The starting design is a nanobody that sits against a glutathione-dependent peroxiredoxin from Alphaproteobacteria, using all three CDRs and a little of its framework. The structures and outcomes described here are unverified predictions from a structural model, not measurements. Residues are numbered sequentially along each chain, with no antibody numbering scheme.

Target sequence: MKYTVGDEFPDVTFNWMDDNFEVQKADSRELFNNKKIILIGMPGAFSPTCSMMHLPSFIKSVKEFERLKIDEIFCVLVNDVYVAKVWGETTGANKAGIRIITDPLSILAETLDFEFTVKGTGLLRRLQRFTAVINNKKIEKLYFEKERGVCDMTSAQTVLKDLA

Starting nanobody: QVQLQESGGGLVQPGGSLRLSCAASGSGSDLFIVGWYRQVPGKERELVATIMPLNVTKFADSARGRFTISRGNAKNTVYLQMNNLKPEDTAVYYCWSLSPWSGGEKTWGQGTQVTVSS

The two are predicted to dock like this:
């Protein structure tokens, strides 16, 4: 990861499909301005760890993070807005108020130096798993896993213990 | 470009049912994401029901439990089944579709009137 705690989160543009099925576009400066947020990044929608561990841990904990004054939880993927929209509906993330945003050109993944490719399964230019606490665009906490397919250090449980 | 034609609107008594159809034609007429808005004159339109790939559905609170949305066998038709209709359901109903290749713009039908007489 090229960025660390204390750095300003990079200026990148995200796309997503809102609750009215309209495609929206905004940069991180606009989305994160004057807010304390959690950003969870992961390799992609419908993959096992993303669908069964990482995202669900945050869905289950939304009210606890609200009590800790987290203004919004974002989930970033390199998938297109259509994959992200349907995944957000089927996981319950959208209903829980977690906004799934996309980095479809892998610009954030490249900017963070946190990109990977597994050619055999067609996982191209994917974002490695992380969780970040960002306060008014400044990175306050940053969590990674030691290996792919693991969700431990990046889970909502870990972040809740540190914020408590 | 997909062209959409609604049908099945009409006059119905409270408690009755109607089935609206949205039929697609033209290039790329297989339907991907399809929804229904309703419009009462002078009010903002309401997104009533949406069907997504793998038949994932979403409903407005006002419609949940009373309306269902489904795909036809030919993949170019979507149905909105409206049961237990109320005077508040009176509106022009528009179907729309969203193509993954058209940059995110919706294609709209012409609308069909539903009137629930009190």
């Amino acid at each position: 990861m090229k960025y660390t705690v204390g750095d300003e989160f990079p200026d990148v543009t995200f796309n997503w499909m809102d609750d009215n099925f309209e495609v929206q576009k905004a940069d991180s400066r606009e989305l994160f301005n004057n807010k304390k947020i959690i950003l969870i990044g992961m390799p992609g929608a419908f993959s096992p760890t993303c669908s069964m561990m990482h995202l669900p841990s945050f869905i289950k904990s939304v009210k606890e993070f609200e009590r800790l004054k987290i203004d919004e939880i974002f989930c970033v993927l390199v998938n297109d807005v259509y994959v992200a929209k349907v995944w957000g509906e089927t996981t319950g993330a959208n209903k829980a108020g977690i906004r799934i945003i996309t980095d479809p050109l892998s610009i954030l993944a490249e900017t963070l130096d946190f990109e990977f490719t597994v050619k055999g399964t067609g996982l191209l230019r994917r974002l490695q798993r992380f969780t970040a606490v960002i306060n008014n665009k400044k990175i306050e906490k940053l969590y990674f896993e030691k290996e792919r397919g693991v969700c431990d250090m990046t889970s909502a449980q870990t972040v809740l213990k540190d914020l408590a | 470009q997909v062209q959409l034609q609604e049908s099945g609107g009409g006059l119905v008594q409270p408690g009755g049912s109607l089935r609206l159809s949205c039929a697609a034609s033209g290039s790329g007429s297989d339907l991907f994401i399809v929804g229904w808005y309703r419009q009462v004159p002078g009010k903002e339109r309401e997104l009533v029901a949406t069907i997504m790939p793998l038949n994932v559905t979403k409903f407005a609170d006002s419609a949940r439990g009373r309306f269902t949305i489904s795909r036809g066998n030919a993949k170019n038709t979507v149905y909105l089944q409206m049961n237990n209709l109320k005077p508040e359901d009176t509106a022009v109903y528009y179907c729309w579709s969203l193509s993954p290749w058209s940059g995110g713009e919706k294609t709209w039908g012409q609308g069909t009137q539903v009137t629930v007489s009190s």

Binder residues I33, L47, T50, M52, W96 and K106 gather around F21, on a target strand. Binder F32, S99 and P100 meet Y82 on a target helix, while CDR2 reaches the target's helical V86, E89 and T90. Each trial alters the parent sequence, meaning the best design so far.

Trial 1 makes V56->N in CDR2, and the variant is predicted to bind far worse than the parent sequence. The valine rests against target T90, whereas the asparagine variant cannot be placed on the target with confidence. A polar amide may be a poor replacement for a small hydrophobic contact, though there is no reliable structure to confirm this.

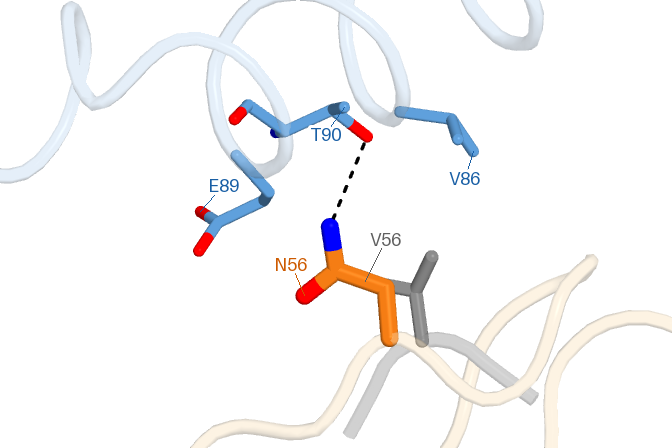
V56->N near target V86, E89 and T90, with the old side chain in gray, the new one in orange and target residues in blue. Only one of the repeated predictions is pictured each time, with dashes for its possible hydrogen bonds; the text follows the consensus of the predictions, so the two can differ.

Trial 2 combines F32->L in CDR1 with W96->L and P100->D in CDR3, and predicted binding is much weaker than for the parent sequence. Originally F32 and P100 lie against target Y82, and W96 against target F21. The variant has no dependable binding orientation. Removing two aromatic rings and putting a charge at a nonpolar contact could each be costly, and this trial cannot separate them.

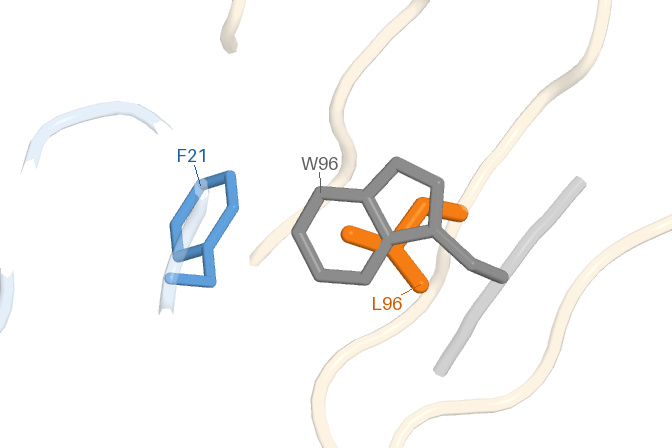
W96->L beside target F21.

Trial 3 introduces G104->H in CDR3, and its predicted affinity comes out ahead of the parent sequence. Glycine only grazes target V23 and Y82. Histidine packs against both and hydrogen-bonds to Y82, so its polar ring appears to fill unused space between strand and helix. H104 is carried forward.

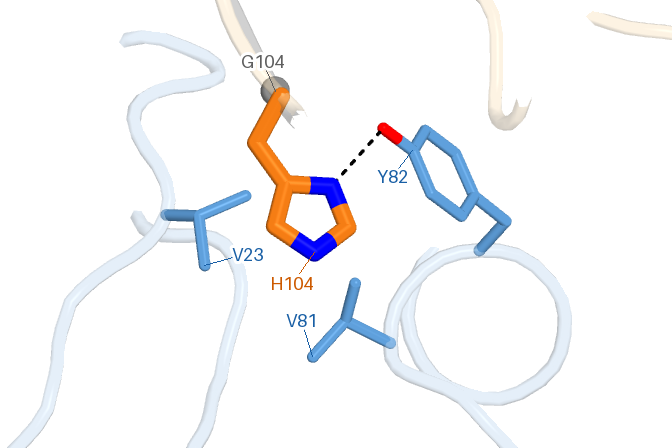
G104->H with target V23, V81 and Y82.

Trial 4 tests P100->V in CDR3, and the variant is expected to bind worse than the parent sequence. Valine touches target Y82 as proline does, but framework L47 loses its contact with target N20. Proline restricts the backbone, so it may help shape the loop in a way that valine cannot. The proline stays.

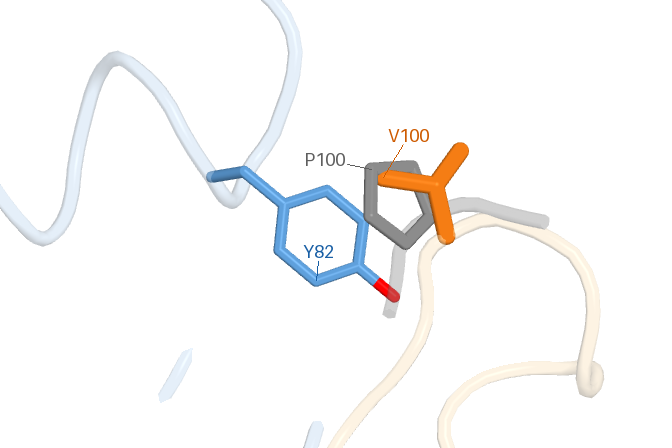
P100->V beside target Y82.

Trial 5 pairs K58->Y in CDR2 with H104->G in CDR3, and modelled binding is far weaker than for the parent sequence. K58 forms salt bridges with target D19 and E89, despite the nearby positive charge of target K85. Tyrosine keeps the packing against target F21 and E89 but cannot form those bridges. Glycine meanwhile gives up the histidine's hold on target V23 and Y82, so the decline cannot be assigned to K58->Y alone.

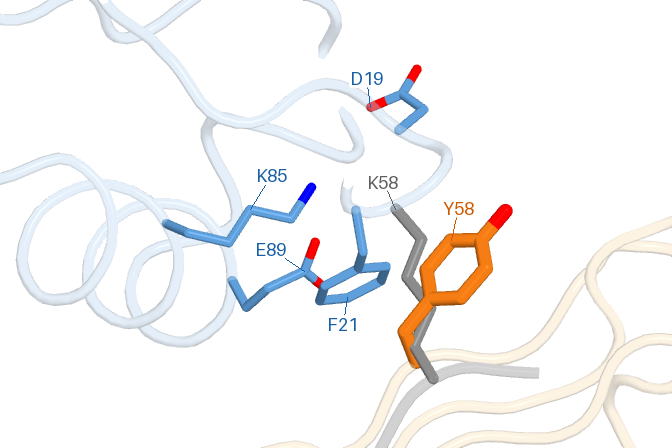
K58->Y among target D19, F21, K85 and E89.

Trial 6 makes K106->Y in CDR3, and its computed affinity falls behind the parent sequence. K106 hydrogen-bonds to the target backbone at N20 and F21, lies against F21 and forms a salt bridge with target E22. Y106 still touches F21, with hydrogen bonds now to the backbone of F21 and V23. The missing charge pair is a plausible reason for the decline, and lysine is retained.

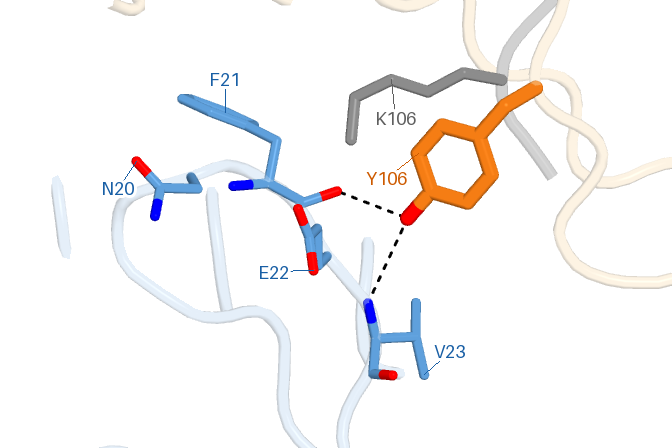
K106->Y with target N20, F21, E22 and V23.

Trial 7 introduces M52->S in CDR2, which is expected to bind much worse than the parent sequence. Methionine spans target F21, V86 and E89, linking the strand and helix surfaces. The model finds no convincing arrangement for the serine variant, whose side chain is presumably too short and polar to cover that stretch.

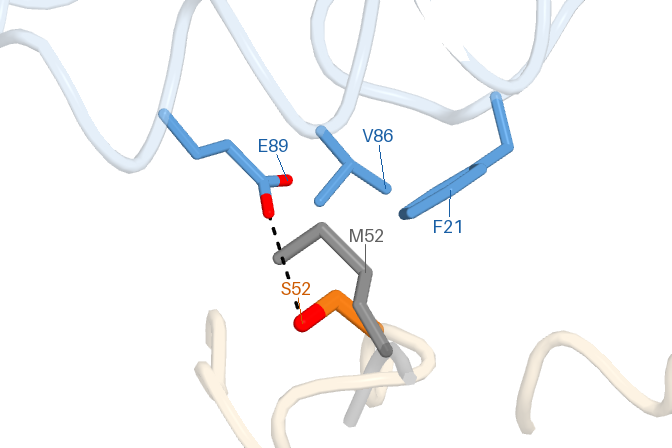
M52->S with target F21, V86 and E89.

Trial 8 combines F32->Y in CDR1 with E105->K in CDR3, and predicted binding is stronger than for the parent sequence. Either ring at position 32 packs against target Y82, and neither residue at 105 has a lasting target contact. The contacts therefore do not explain the gain or show whether the added hydroxyl or the charge reversal matters. Both substitutions are carried forward.

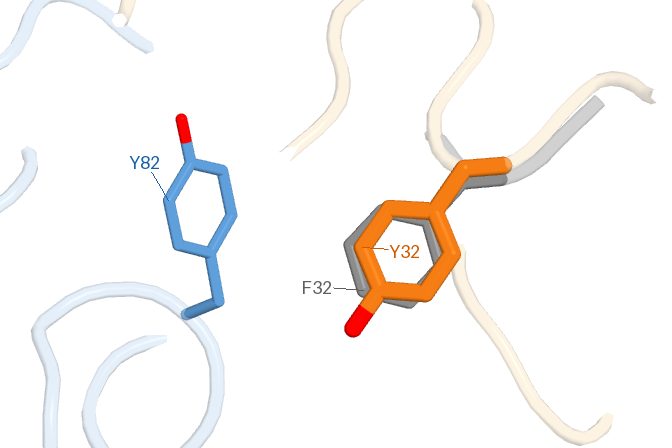
F32->Y beside target Y82.

Trial 9 tests N55->D in CDR2, and its predicted affinity comes out about even with the parent sequence. Neither side chain consistently touches the target, which fits the small effect of adding a negative charge here. N55 is kept.

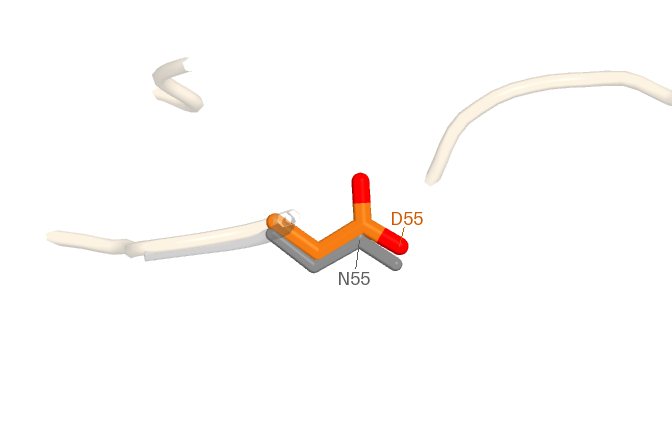
N55->D, with no target residue close enough to be drawn.

Trial 10 brings together G28->N and D30->G in CDR1 and T50->A in CDR2, and the variant is predicted to bind better than the parent sequence. Positions 28 and 30 make no persistent target contact before or after, and alanine touches target F21 as threonine does. Elsewhere, binder I33 gains packing with target M17, K58 with target D19, and L98 with target F21. Binder L47 loses target N20, and K58 stops packing against target E89, although their salt bridge remains.

The smaller residue at 50 may let the interface settle differently, or the CDR1 changes may reshape that loop. None is tested alone, and all three join the parent sequence.

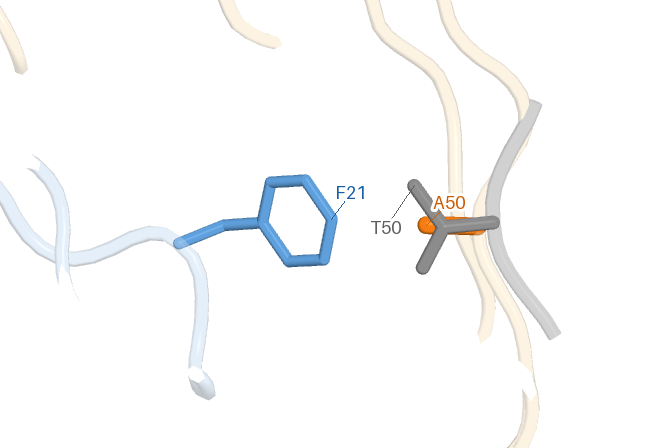
T50->A beside target F21.

Trial 11 makes I33->M in CDR1, and modelled binding is about the same as for the parent sequence. Isoleucine touches target M17 and F21, while methionine also reaches target Y82 and K85. Wider contact brings no clear gain, perhaps because a more flexible side chain costs more to hold still. I33 stays.

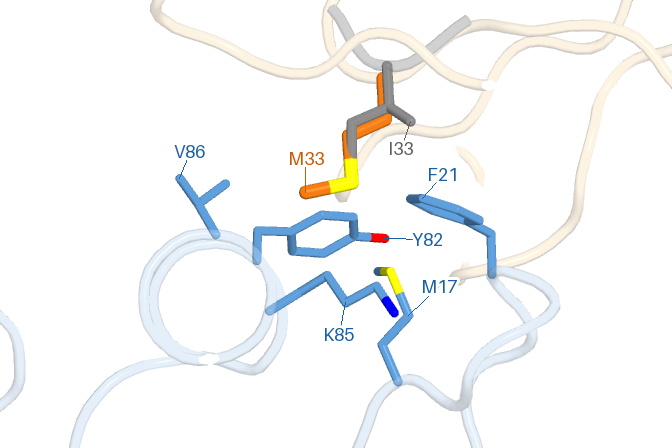
I33->M with target M17, F21, Y82, K85 and V86.

Trial 12 pairs Y32->F in CDR1 with P100->L in CDR3, and its computed affinity lands far behind the parent sequence. Both new residues still meet target Y82, but binder L98 no longer does. Together with trial 4, this suggests that proline offers something other hydrophobic residues lack, although the loss of the hydroxyl at 32 may also contribute.

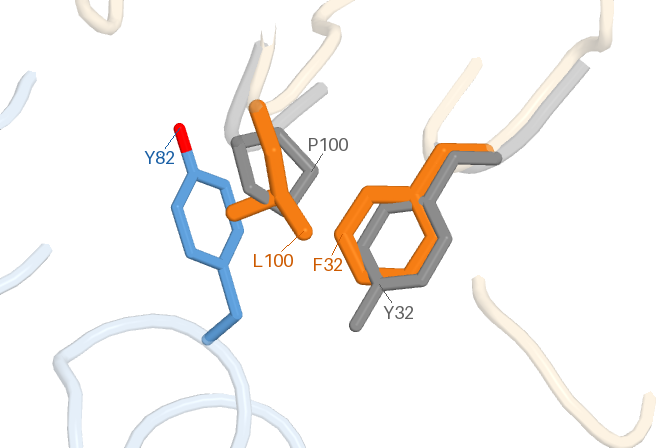
Y32->F and P100->L around target Y82.

Trial 13 tests W96->L in CDR3 by itself, and the variant is predicted to bind far worse than the parent sequence. Tryptophan lies against target F21, while leucine makes no stable target contact. Binder K106 also loses its packing and backbone hydrogen bond with F21, though it gains packing with target E22, and binder I33 loses target M17. The large ring seems to support the surrounding interface as well as making its own contact. This substitution may also account for some of the decline in trial 2.

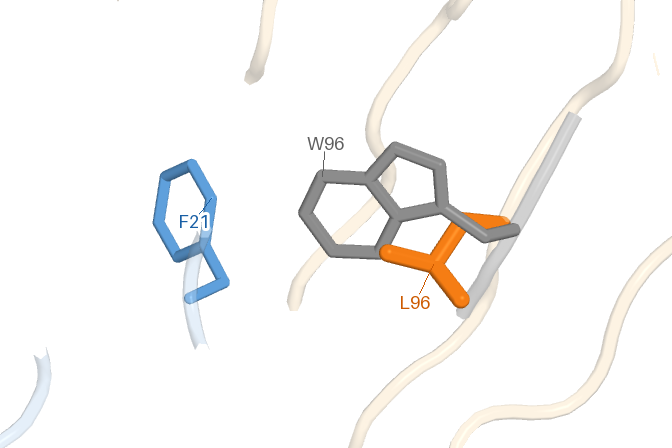
W96->L next to target F21.

Trial 14 combines Y32->F, A50->T and H104->G, one in each CDR, and predicted binding is much weaker than for the parent sequence. Positions 32 and 50 keep their contacts with target Y82 and F21, respectively, but glycine loses the histidine's hydrogen bond to Y82 and most of its contact with Y82 and target V23. Binder I33 also parts from target M17, and K58 stops packing against target D19 and F21. Trial 3 suggests that losing histidine is part of the cost, but the shares of these three reversions are unknown.

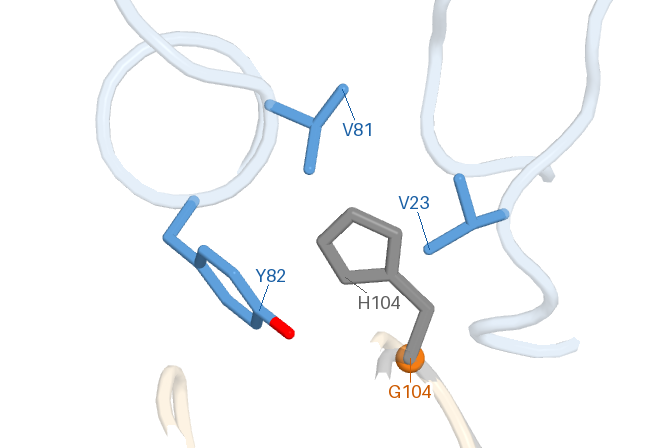
H104->G with target V23, V81 and Y82.

Trial 15 introduces M52->Y in CDR2, and its modelled affinity comes out far behind the parent sequence. Tyrosine keeps the contacts with target F21, V86 and E89 and adds target K85, while binder K58 shifts its packing from target D19 to E89. These contacts do not readily explain so large a drop. Considered alongside serine, the result suggests that the site needs methionine's reach but accommodates a broad, rigid ring poorly.

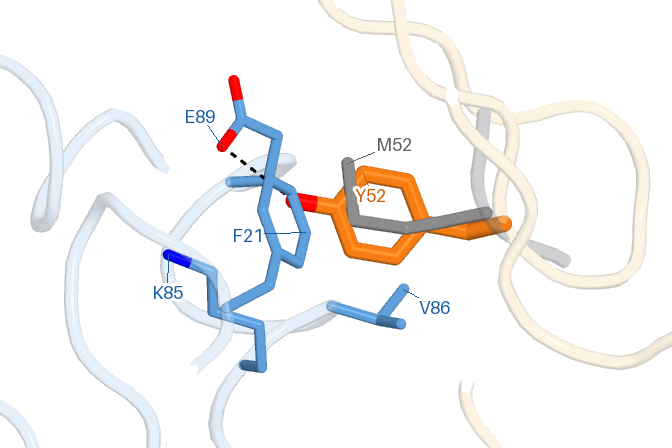
M52->Y with target F21, K85, V86 and E89.

Trial 16 pairs I33->K in CDR1 with L98->F in CDR3, and the variant is expected to bind far worse than the parent sequence. Both original residues touch target M17 and F21, and L98 also meets target Y82. No trustworthy complex emerges for the variant. Lysine may bury a charge in this hydrophobic patch and phenylalanine may crowd it, but neither explanation is tested separately.

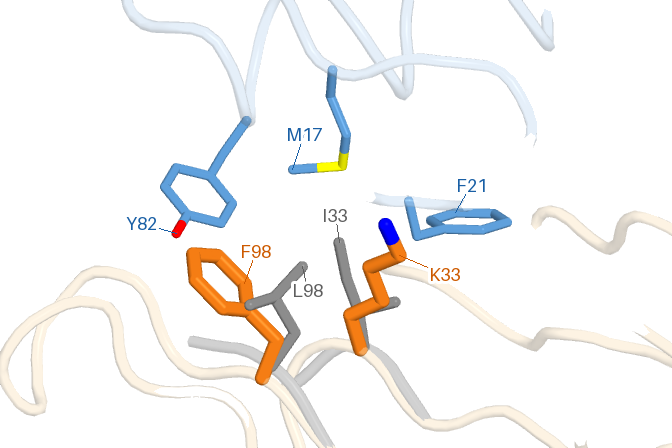
I33->K and L98->F laid onto the parent sequence's pose, with target M17, F21 and Y82.

The best design overall is the one from trial 10, carrying G28->N, D30->G, F32->Y, T50->A, G104->H and E105->K. It is predicted to bind far better than the starting design. Its interface is modelled with moderate confidence and also includes a hydrogen bond from framework Y37 to the backbone of target N20.

Final nanobody: QVQLQESGGGLVQPGGSLRLSCAASGSNSGLYIVGWYRQVPGKERELVAAIMPLNVTKFADSARGRFTISRGNAKNTVYLQMNNLKPEDTAVYYCWSLSPWSGHKKTWGQGTQVTVSS

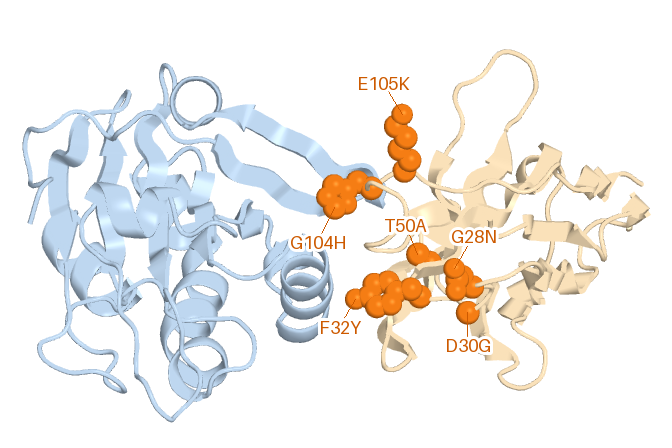
The whole final complex, with the target in pale blue, the binder in pale orange and side chains that differ from the start as orange spheres.

Against this target, the predictions favor a close hydrophobic fit around its F21 and Y82. On the binder, that means a large aromatic at 96, a long, flexible methionine at 52 and a nonpolar valine at 56 against target T90. Position 33 accepts isoleucine or methionine. Near target Y82, the model prefers proline at 100 and histidine at 104, which supplies both packing and a hydrogen bond. Y32, A50 and K105 belong to favorable combinations, without individual proof of benefit.

The predictions also favor positive charge facing the target's acidic residues: K106 for E22 and, less certainly, K58 for D19 and E89. They argue against shrinking W96, making 52 either small and polar or aromatic, putting an amide at 56, replacing P100 or trading those lysines for tyrosine. Extra contacts alone, as at 33 and 52, do not ensure stronger predicted binding.